# Nanobody design against a ribbon-helix-helix protein

A binder at this site has to cover a largely nonpolar surface on two helices while accommodating the acidic, basic and amide side chains around it. The target is a ribbon-helix-helix domain-containing protein from Alphaproteobacteria, possibly just one domain of it, and the binder is a 123-residue nanobody. Every structure and binding outcome described here is computed, and none is measured.

Target sequence: MLKRSISLYGHQTSVALEAEFWAVIDAAVDASGESFASFIRTRDDERMEGGATRNLASHLRVWCLGYVQTKL

Starting nanobody: QVQLVESGGGLVQAGGSLRLSCAASGSISIFSPMGWYRQAPGKERELVAAITILGDTEYADSVKGRFTISRDNAKNTVYLQMNSLKPEDTAVYYCNFKQVVIVGKKITIEDYWGKGTPVTVSS

Predicted complex (target, then binder):
Amino acid sequence: MLKRSISLYGHQTSVALEAEFWAVIDAAVDASGESFASFIRTRDDERMEGGATRNLASHLRVWCLGYVQTKL
Amino acid sequence: QVQLVESGGGLVQAGGSLRLSCAASGSISIFSPMGWYRQAPGKERELVAAITILGDTEYADSVKGRFTISRDNAKNTVYLQMNSLKPEDTAVYYCNFKQVVIVGKKITIEDYWGKGTPVTVSS
């Protein structure tokens, strides 16, 4: 588990993910041209619009699985 | 590197059943879809069944309703349950393992194949 501290709309949040998921996120950030902060904010906005049924870490893991699937 | 060990093939009469197993070992990525392909003499290798990264299953039309793919993630093992076998199912069956590797923020796919396990369905 690797922690990253993230600022979201004025709130400091700590997210812990397995290194493999951070590697996927960093690859996706690089490919998109967004900043890391902007990328994560977009993912959190999606989570909130979907009813926030899971925390940000879980949402990011699921997002990563879908992203890698598109690259196959 | 990744090693694949296949088992479960053989000779069976039409209408019979077989269960194939393929165990993956070595440096295994958590993003690793697995599947089964087959190649009959004089034909191209074709997809039989696969499990996607998201856990969904895909089947060739010719085997739907007869074959079932499943996975034991703790053992990195994929199974193919083959029921109601037909002579047309006669082929060498190959396990496929797609290793997802991230290098320099690029996602790379490394394909690994088993040596194949022959299945013969007699009439």

Numbering is sequential along each chain, not an antibody scheme. In the starting model, the binder's CDR1 places I30 and F31 against target E20 and F21, with F31 extending to V24, L65 and V68. CDR2 meets the target between L65 and L72, while CDR3 contacts both helices and L72. All mutations are in the binder. Each mutant is built on and compared with the baseline, the best design so far, and its mutations are dropped unless stated otherwise.

1. The predicted effect of L54R with I109Y on binding is detrimental. In the baseline, CDR2 residue L54 rests on target L65 and CDR3 residue I109 on target L72. The mutant cannot be placed reliably, so its contacts are unknown. A charge or a bulky ring may suit these leucine contacts poorly, but their effects cannot be separated.

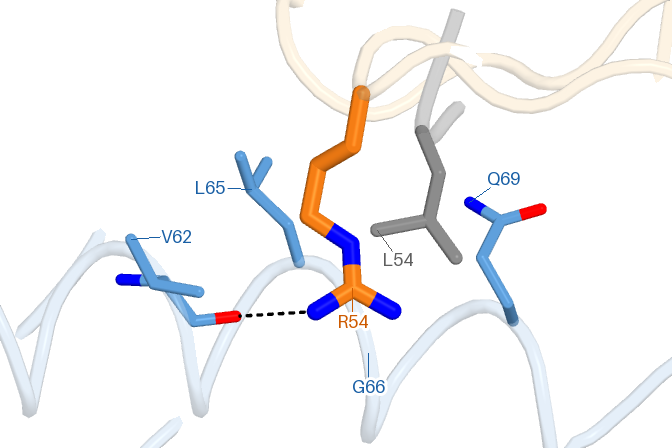
L54R near target V62, L65, G66 and Q69, with the old side chain gray, the new one orange and target residues blue. In every panel, a dashed line is a polar contact in that particular model; the text counts only contacts that most of the models share.

2. P33R with V100A renders the binder more potent at binding the target, as modelled. R33 in CDR1 keeps the proline's contact with target L72, while the smaller A100 in CDR3 only grazes target V68 and L72. Binder T52 and D56 gain hydrogen bonds to target Q69, and binder K98 reaches L72. Binder I53 loses V68 and its backbone bond to Q69, and I30 loses target E20. The gain may come from the loops resettling. Both mutations enter the baseline.

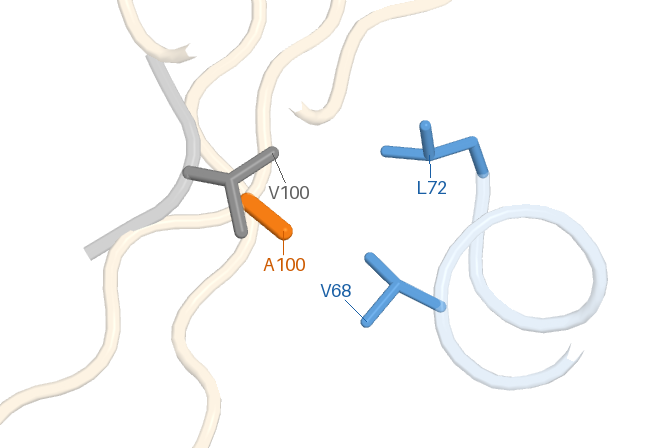
V100A beside target V68 and L72.

3. According to the prediction, F31I with T52Y makes the binder much worse at holding the target. F31 spans target E20, F21, V24, L65 and V68, whereas isoleucine reaches only L65 and V68. Y52 lies against target Q69 and L72 but lacks the threonine's hydrogen bond to Q69. Binder I30, K98 and V-shaped contacts aside, the two sites alone suggest lost coverage and lost bonding; elsewhere, binder I30, K98 and I102 also give up target F21, L72 and A23, respectively.

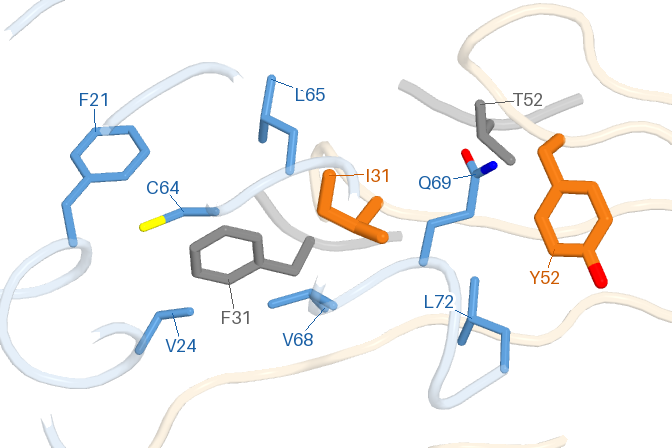
F31I and T52Y with target F21, V24, C64, L65, V68, Q69 and L72.

4. F31V with I102Y is predicted to be strongly unfavorable for binding. No dependable model of the complex emerges. Valine is probably too short to bridge the helices as F31 does, and tyrosine may crowd the spot where CDR3 residue I102 meets target A23 and V24.

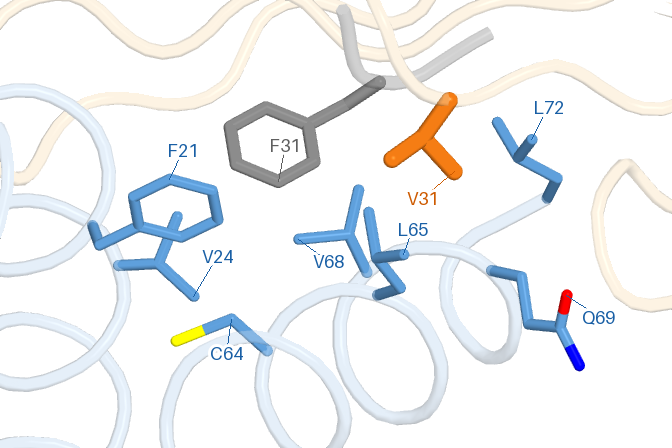
F31V among target F21, V24, C64, L65, V68, Q69 and L72.

5. Once K98L and I102T are in the sequence, affinity is expected to be about the same. L98 in CDR3 touches target L72 as the lysine does, suggesting that this contact needs no charge. T102 keeps target A23 but loses V24, so a small, partly polar side chain seems acceptable there.

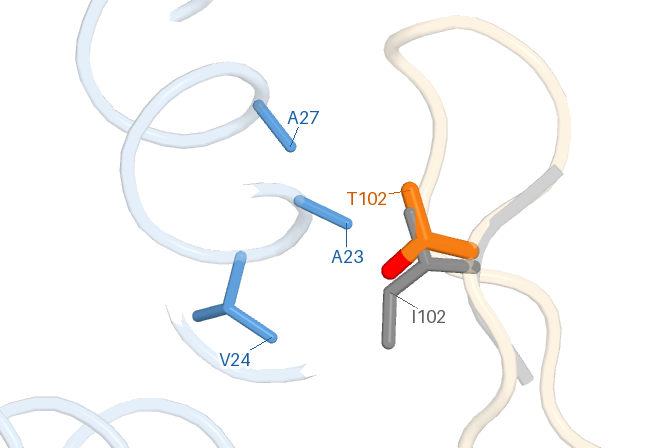
I102T next to target A23, V24 and A27.

6. I30L with I109V is probably a neutral change for predicted binding. Leucine takes over the contact with target F21. V109 retains target L72 but no longer reaches K71. Both replacements remain aliphatic, which may explain why they matter so little.

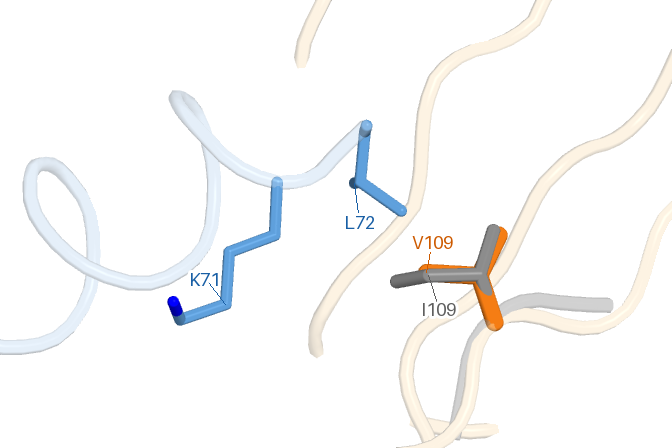
I109V beside target K71 and L72.

7. The computed effect of F31L with L54E on binding is strongly detrimental. Of the surface that F31 covers, L31 retains only target V68, and E54 hardly meets target L65. Binder I30 loses target F21, and the hydrogen bonds from binder T52 and D56 to target Q69 disappear. Leucine apparently cannot replace the ring, and a carboxylate is a poor chemical match for L65, though either could dominate.

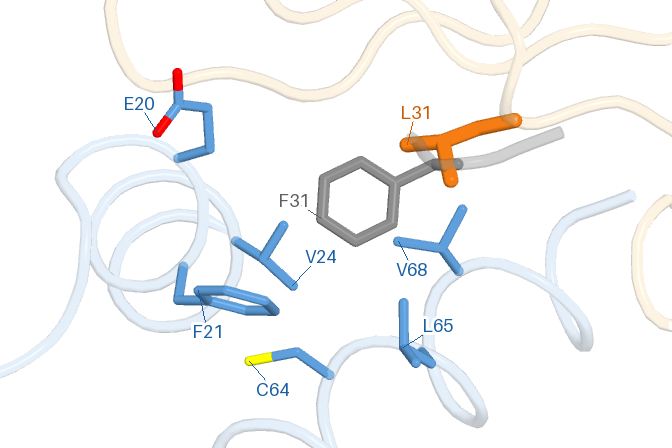
F31L with target E20, F21, V24, C64, L65 and V68.

8. F31L with I102E renders the binder far less potent in the prediction. Its position on the target is uncertain. Besides removing the ring again, this mutant brings a charge to the spot that faces nonpolar target A23 and V24, where shedding water would probably be costly.

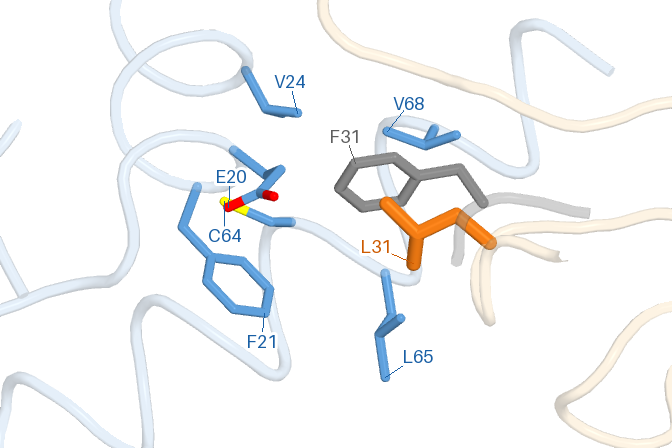
F31L among target E20, F21, V24, C64, L65 and V68.

9. According to the prediction, S32K with I102V makes the binder better at holding the target. V102 preserves the contacts with target A23 and V24. In CDR1, S32 brushes target L72, whereas K32 has no consistent partner. Nearby, binder S29 and the I30 backbone gain hydrogen bonds to target E20, and I30 also lies against it. Binder R33 loosens from L72, T52 packs less against target Q69, and D56 loses its bond to Q69. A better seated CDR1 is a plausible cause, though neither mutation is tested alone. Both join the baseline.

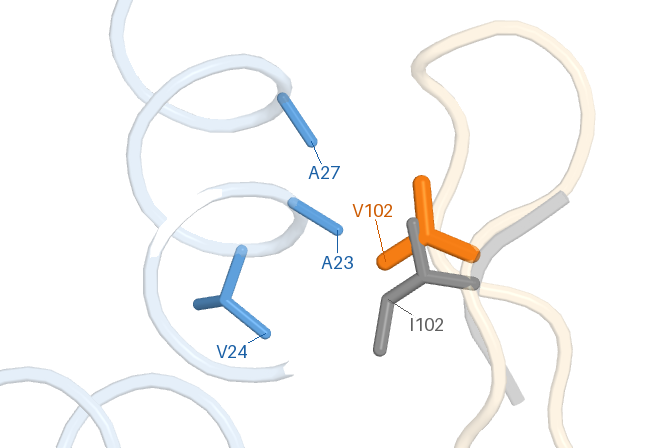
I102V next to target A23, V24 and A27.

10. L54K with I109W is modelled as strongly unfavorable for binding. In the current baseline, L54 touches target L65 and Q69 and bonds to Q69 through its backbone, while I109 meets target K71 and L72. The mutant yields no trustworthy complex. As in mutant 1, a positive charge at 54 accompanies a large ring at 109, so the cause remains ambiguous.

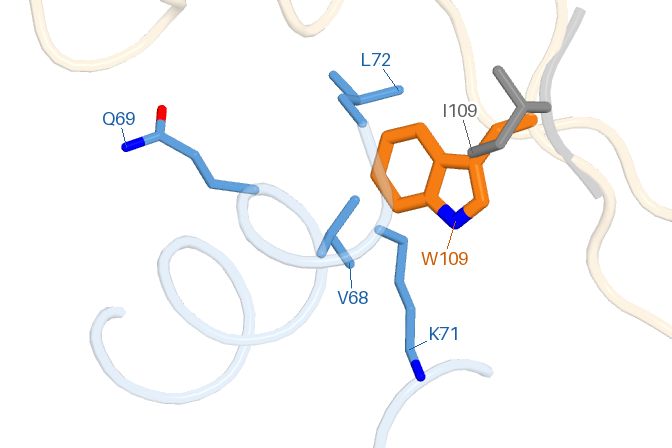
I109W, overlaid on the baseline pose, with target V68, Q69, K71 and L72.

11. Once F31Y and L54K are in the sequence, predicted affinity is much lower. The baseline F31 now also touches target C64, but the mutant's contacts cannot be established. Tyrosine keeps the ring and adds a hydroxyl, while lysine again puts a charge where leucine meets target L65. This pair alone does not show which matters.

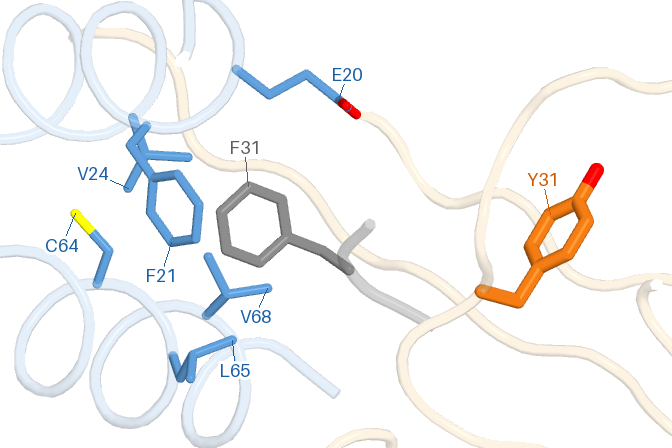
F31Y, overlaid on the baseline pose, with target E20, F21, V24, C64, L65 and V68.

12. A100H with I107V probably gives a much worse binder, going by the computation. The binding geometry is unresolved. In the baseline, A100 only skims target V68, and CDR3 residue I107 lies against target A27, Y67 and K71. Histidine may be too bulky or polar for the first spot, or valine too short for the second.

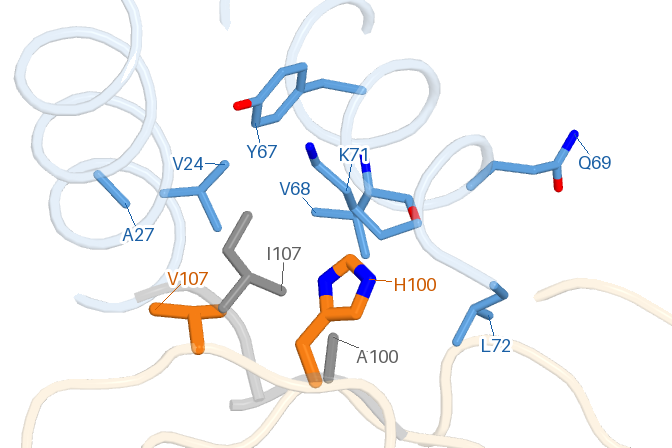
I107V and A100H, overlaid on the baseline pose, with target V24, A27, Y67, V68, Q69, K71 and L72.

13. The predicted effect of R33K with T52L on binding is roughly neutral. K33 makes fuller contact with target L72 than the arginine does. L52 rests against target Q69 in place of the threonine's hydrogen bond, while binder D56 regains a bond to Q69 and binder I109 loses target K71. These exchanges may offset one another, and the T52 bond appears replaceable.

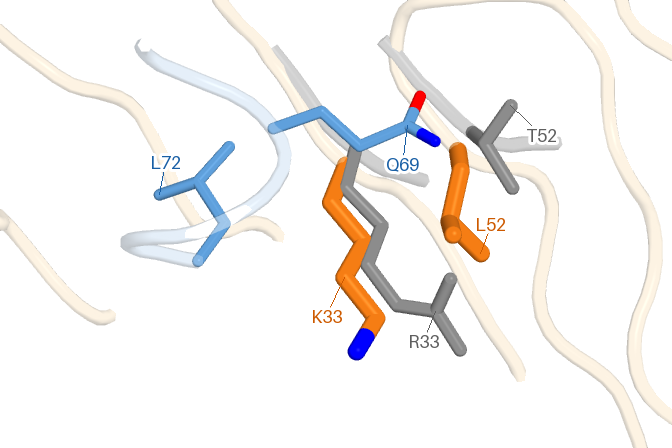
T52L and R33K beside target Q69 and L72.

14. L54Y with K105Y renders the binder far less potent, as computed. The mutant has no credible placement. It replaces both the leucine on target L65 and Q69 and the CDR3 lysine on target D30. The ring may fit poorly at 54, or a favorable charge near D30 may be missed.

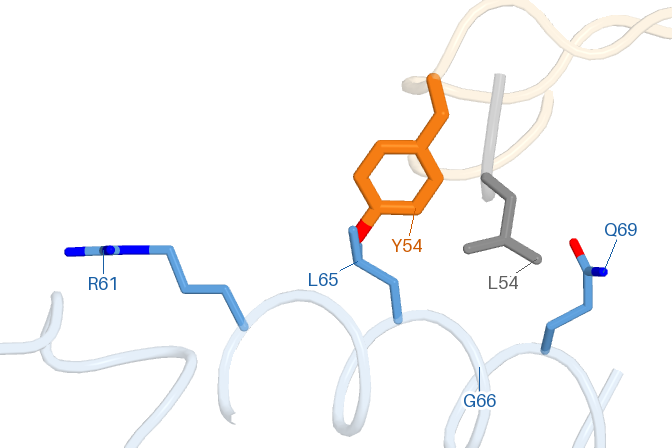
L54Y, overlaid on the baseline pose, with target R61, L65, G66 and Q69.

15. According to the prediction, S29N with F31Y makes the binder no better or worse at holding the target. N29 loses the serine's hydrogen bond to target E20, and binder I30 loses its backbone bond too. Y31 gives up target F21 and C64 but still covers E20, V24, L65 and V68, and bonds to the E20 backbone. Binder T52 adds packing with target Q69. Tyrosine can evidently serve at 31, which points toward L54K as the likelier problem in mutant 11.

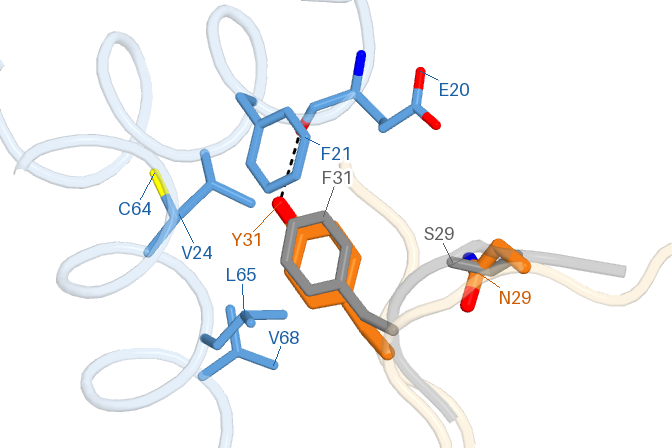
F31Y and S29N with target E20, F21, V24, C64, L65 and V68.

16. I30V with I107P is expected to be strongly unfavorable for binding. The modelled complex is too uncertain to read. Valine shortens the side chain that meets target E20 and F21. Proline, the more drastic change, could distort CDR3 and forfeit the contacts of I107 with target A27, Y67 and K71.

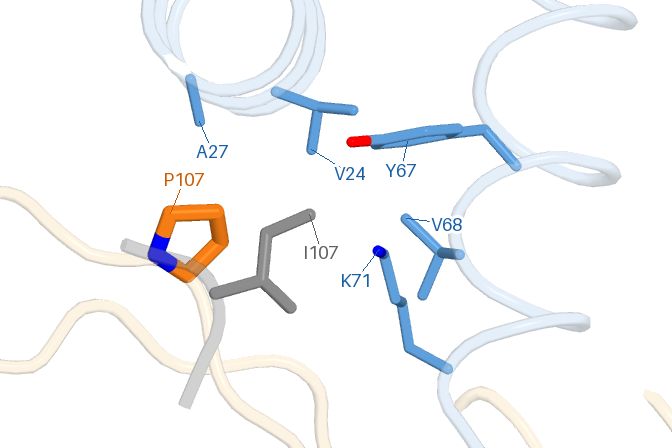
I107P, overlaid on the baseline pose, with target V24, A27, Y67, V68 and K71.

17. Once F31I and R33K are in the sequence, computed affinity is much lower. I31 keeps target E20, F21, L65 and V68 but loses V24 and C64, while K33, like the arginine, only grazes target L72. Binder S29 and I30 lose their hydrogen bonds to E20, and I53 loses packing with target Q69. New contacts from binder I30 to target E18 and from A100 to V68 do not compensate. Since R33K is tolerated in mutant 13, the missing ring is the likelier cause.

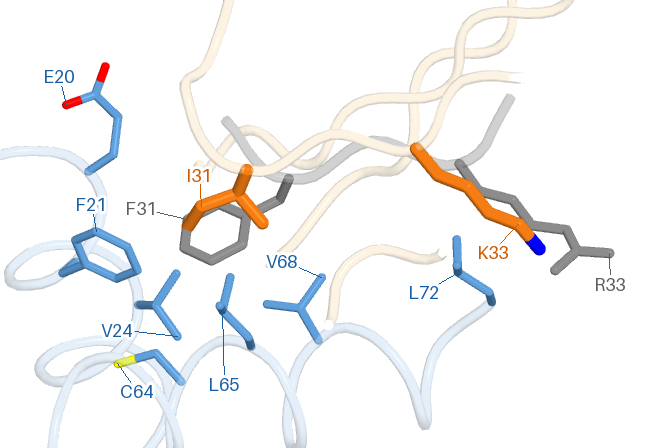
F31I and R33K with target E20, F21, V24, C64, L65, V68 and L72.

18. I107L with I109V is probably neutral for modelled binding. L107 keeps target K71 and trades A27 and Y67 for V68, while binder V102 picks up A27. V109 holds both K71 and L72. The bonds from binder S29 and I30 to target E20 vanish without an evident net penalty. These CDR3 positions seem able to accommodate some reshaping of their aliphatic side chains.

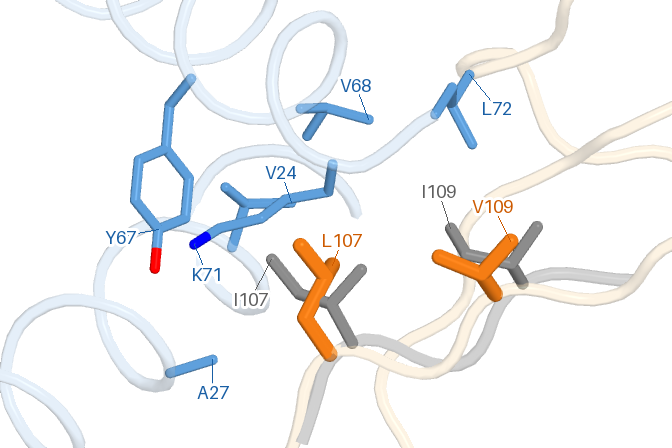
I107L and I109V with target V24, A27, Y67, V68, K71 and L72.

19. The predicted effect of F31N with K106M on binding is strongly detrimental. No reliable arrangement on the target is found. K106 in CDR3 has only marginal contact with target A27, whereas F31 covers a broad, mostly nonpolar patch. Replacing that ring with a small amide is the more plausible cause.

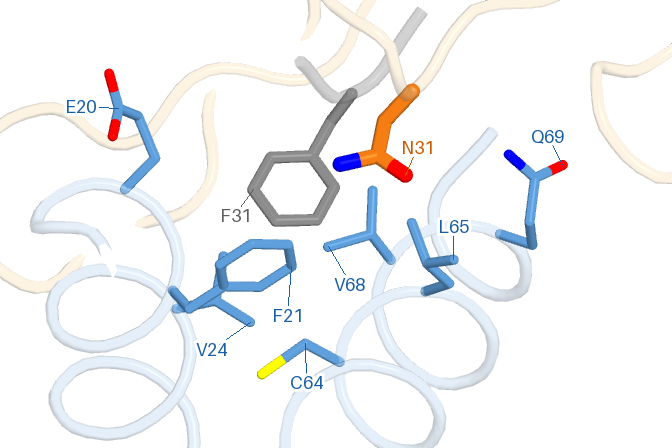
F31N among target E20, F21, V24, C64, L65, V68 and Q69.

The best design overall is mutant 9, which carries S32K, P33R, V100A and I102V. It is predicted to bind far better than the starting nanobody, with moderate confidence in the modelled interface.

Final nanobody: QVQLVESGGGLVQAGGSLRLSCAASGSISIFKRMGWYRQAPGKERELVAAITILGDTEYADSVKGRFTISRDNAKNTVYLQMNSLKPEDTAVYYCNFKQAVVVGKKITIEDYWGKGTPVTVSS

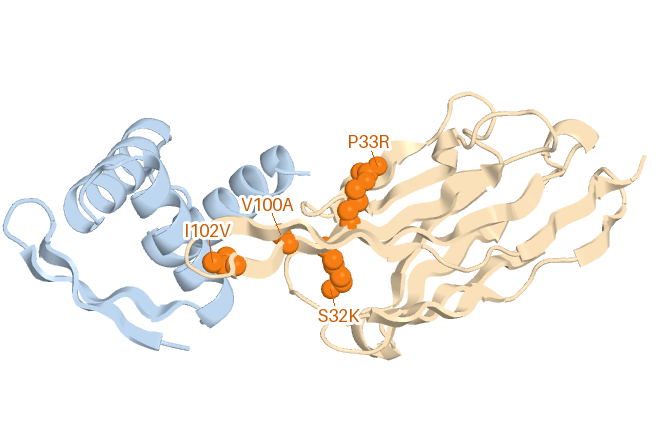
The whole final complex, with the target pale blue, the binder pale orange and side chains that differ from the start as orange spheres.

Against this target, the predictions favor an aromatic ring at binder position 31, bridging the helices across target F21, V24, C64, L65 and V68. Phenylalanine serves and tyrosine can be tolerated, while every mutant with an aliphatic residue or asparagine there fares much worse. They also favor retaining binder I53 and L54 over target L65 and Q69, with both backbones bonding to Q69. Every charged or aromatic replacement at 54 accompanies a predicted loss, although always alongside another mutation.

In CDR3, the models favor a compact, uncharged residue at 102 for target A23 and V24, isoleucine or leucine at 107 near K71, and isoleucine or valine at 109 for L72. Binder K105 remains beside target D30. Hydrogen bonds from binder S29 and I30 to target E20, and from T52 to Q69, appear useful but exchangeable. With the same caution about paired mutations, the predictions argue against histidine at 100, glutamate at 102, proline at 107 and large rings at 102 or 109.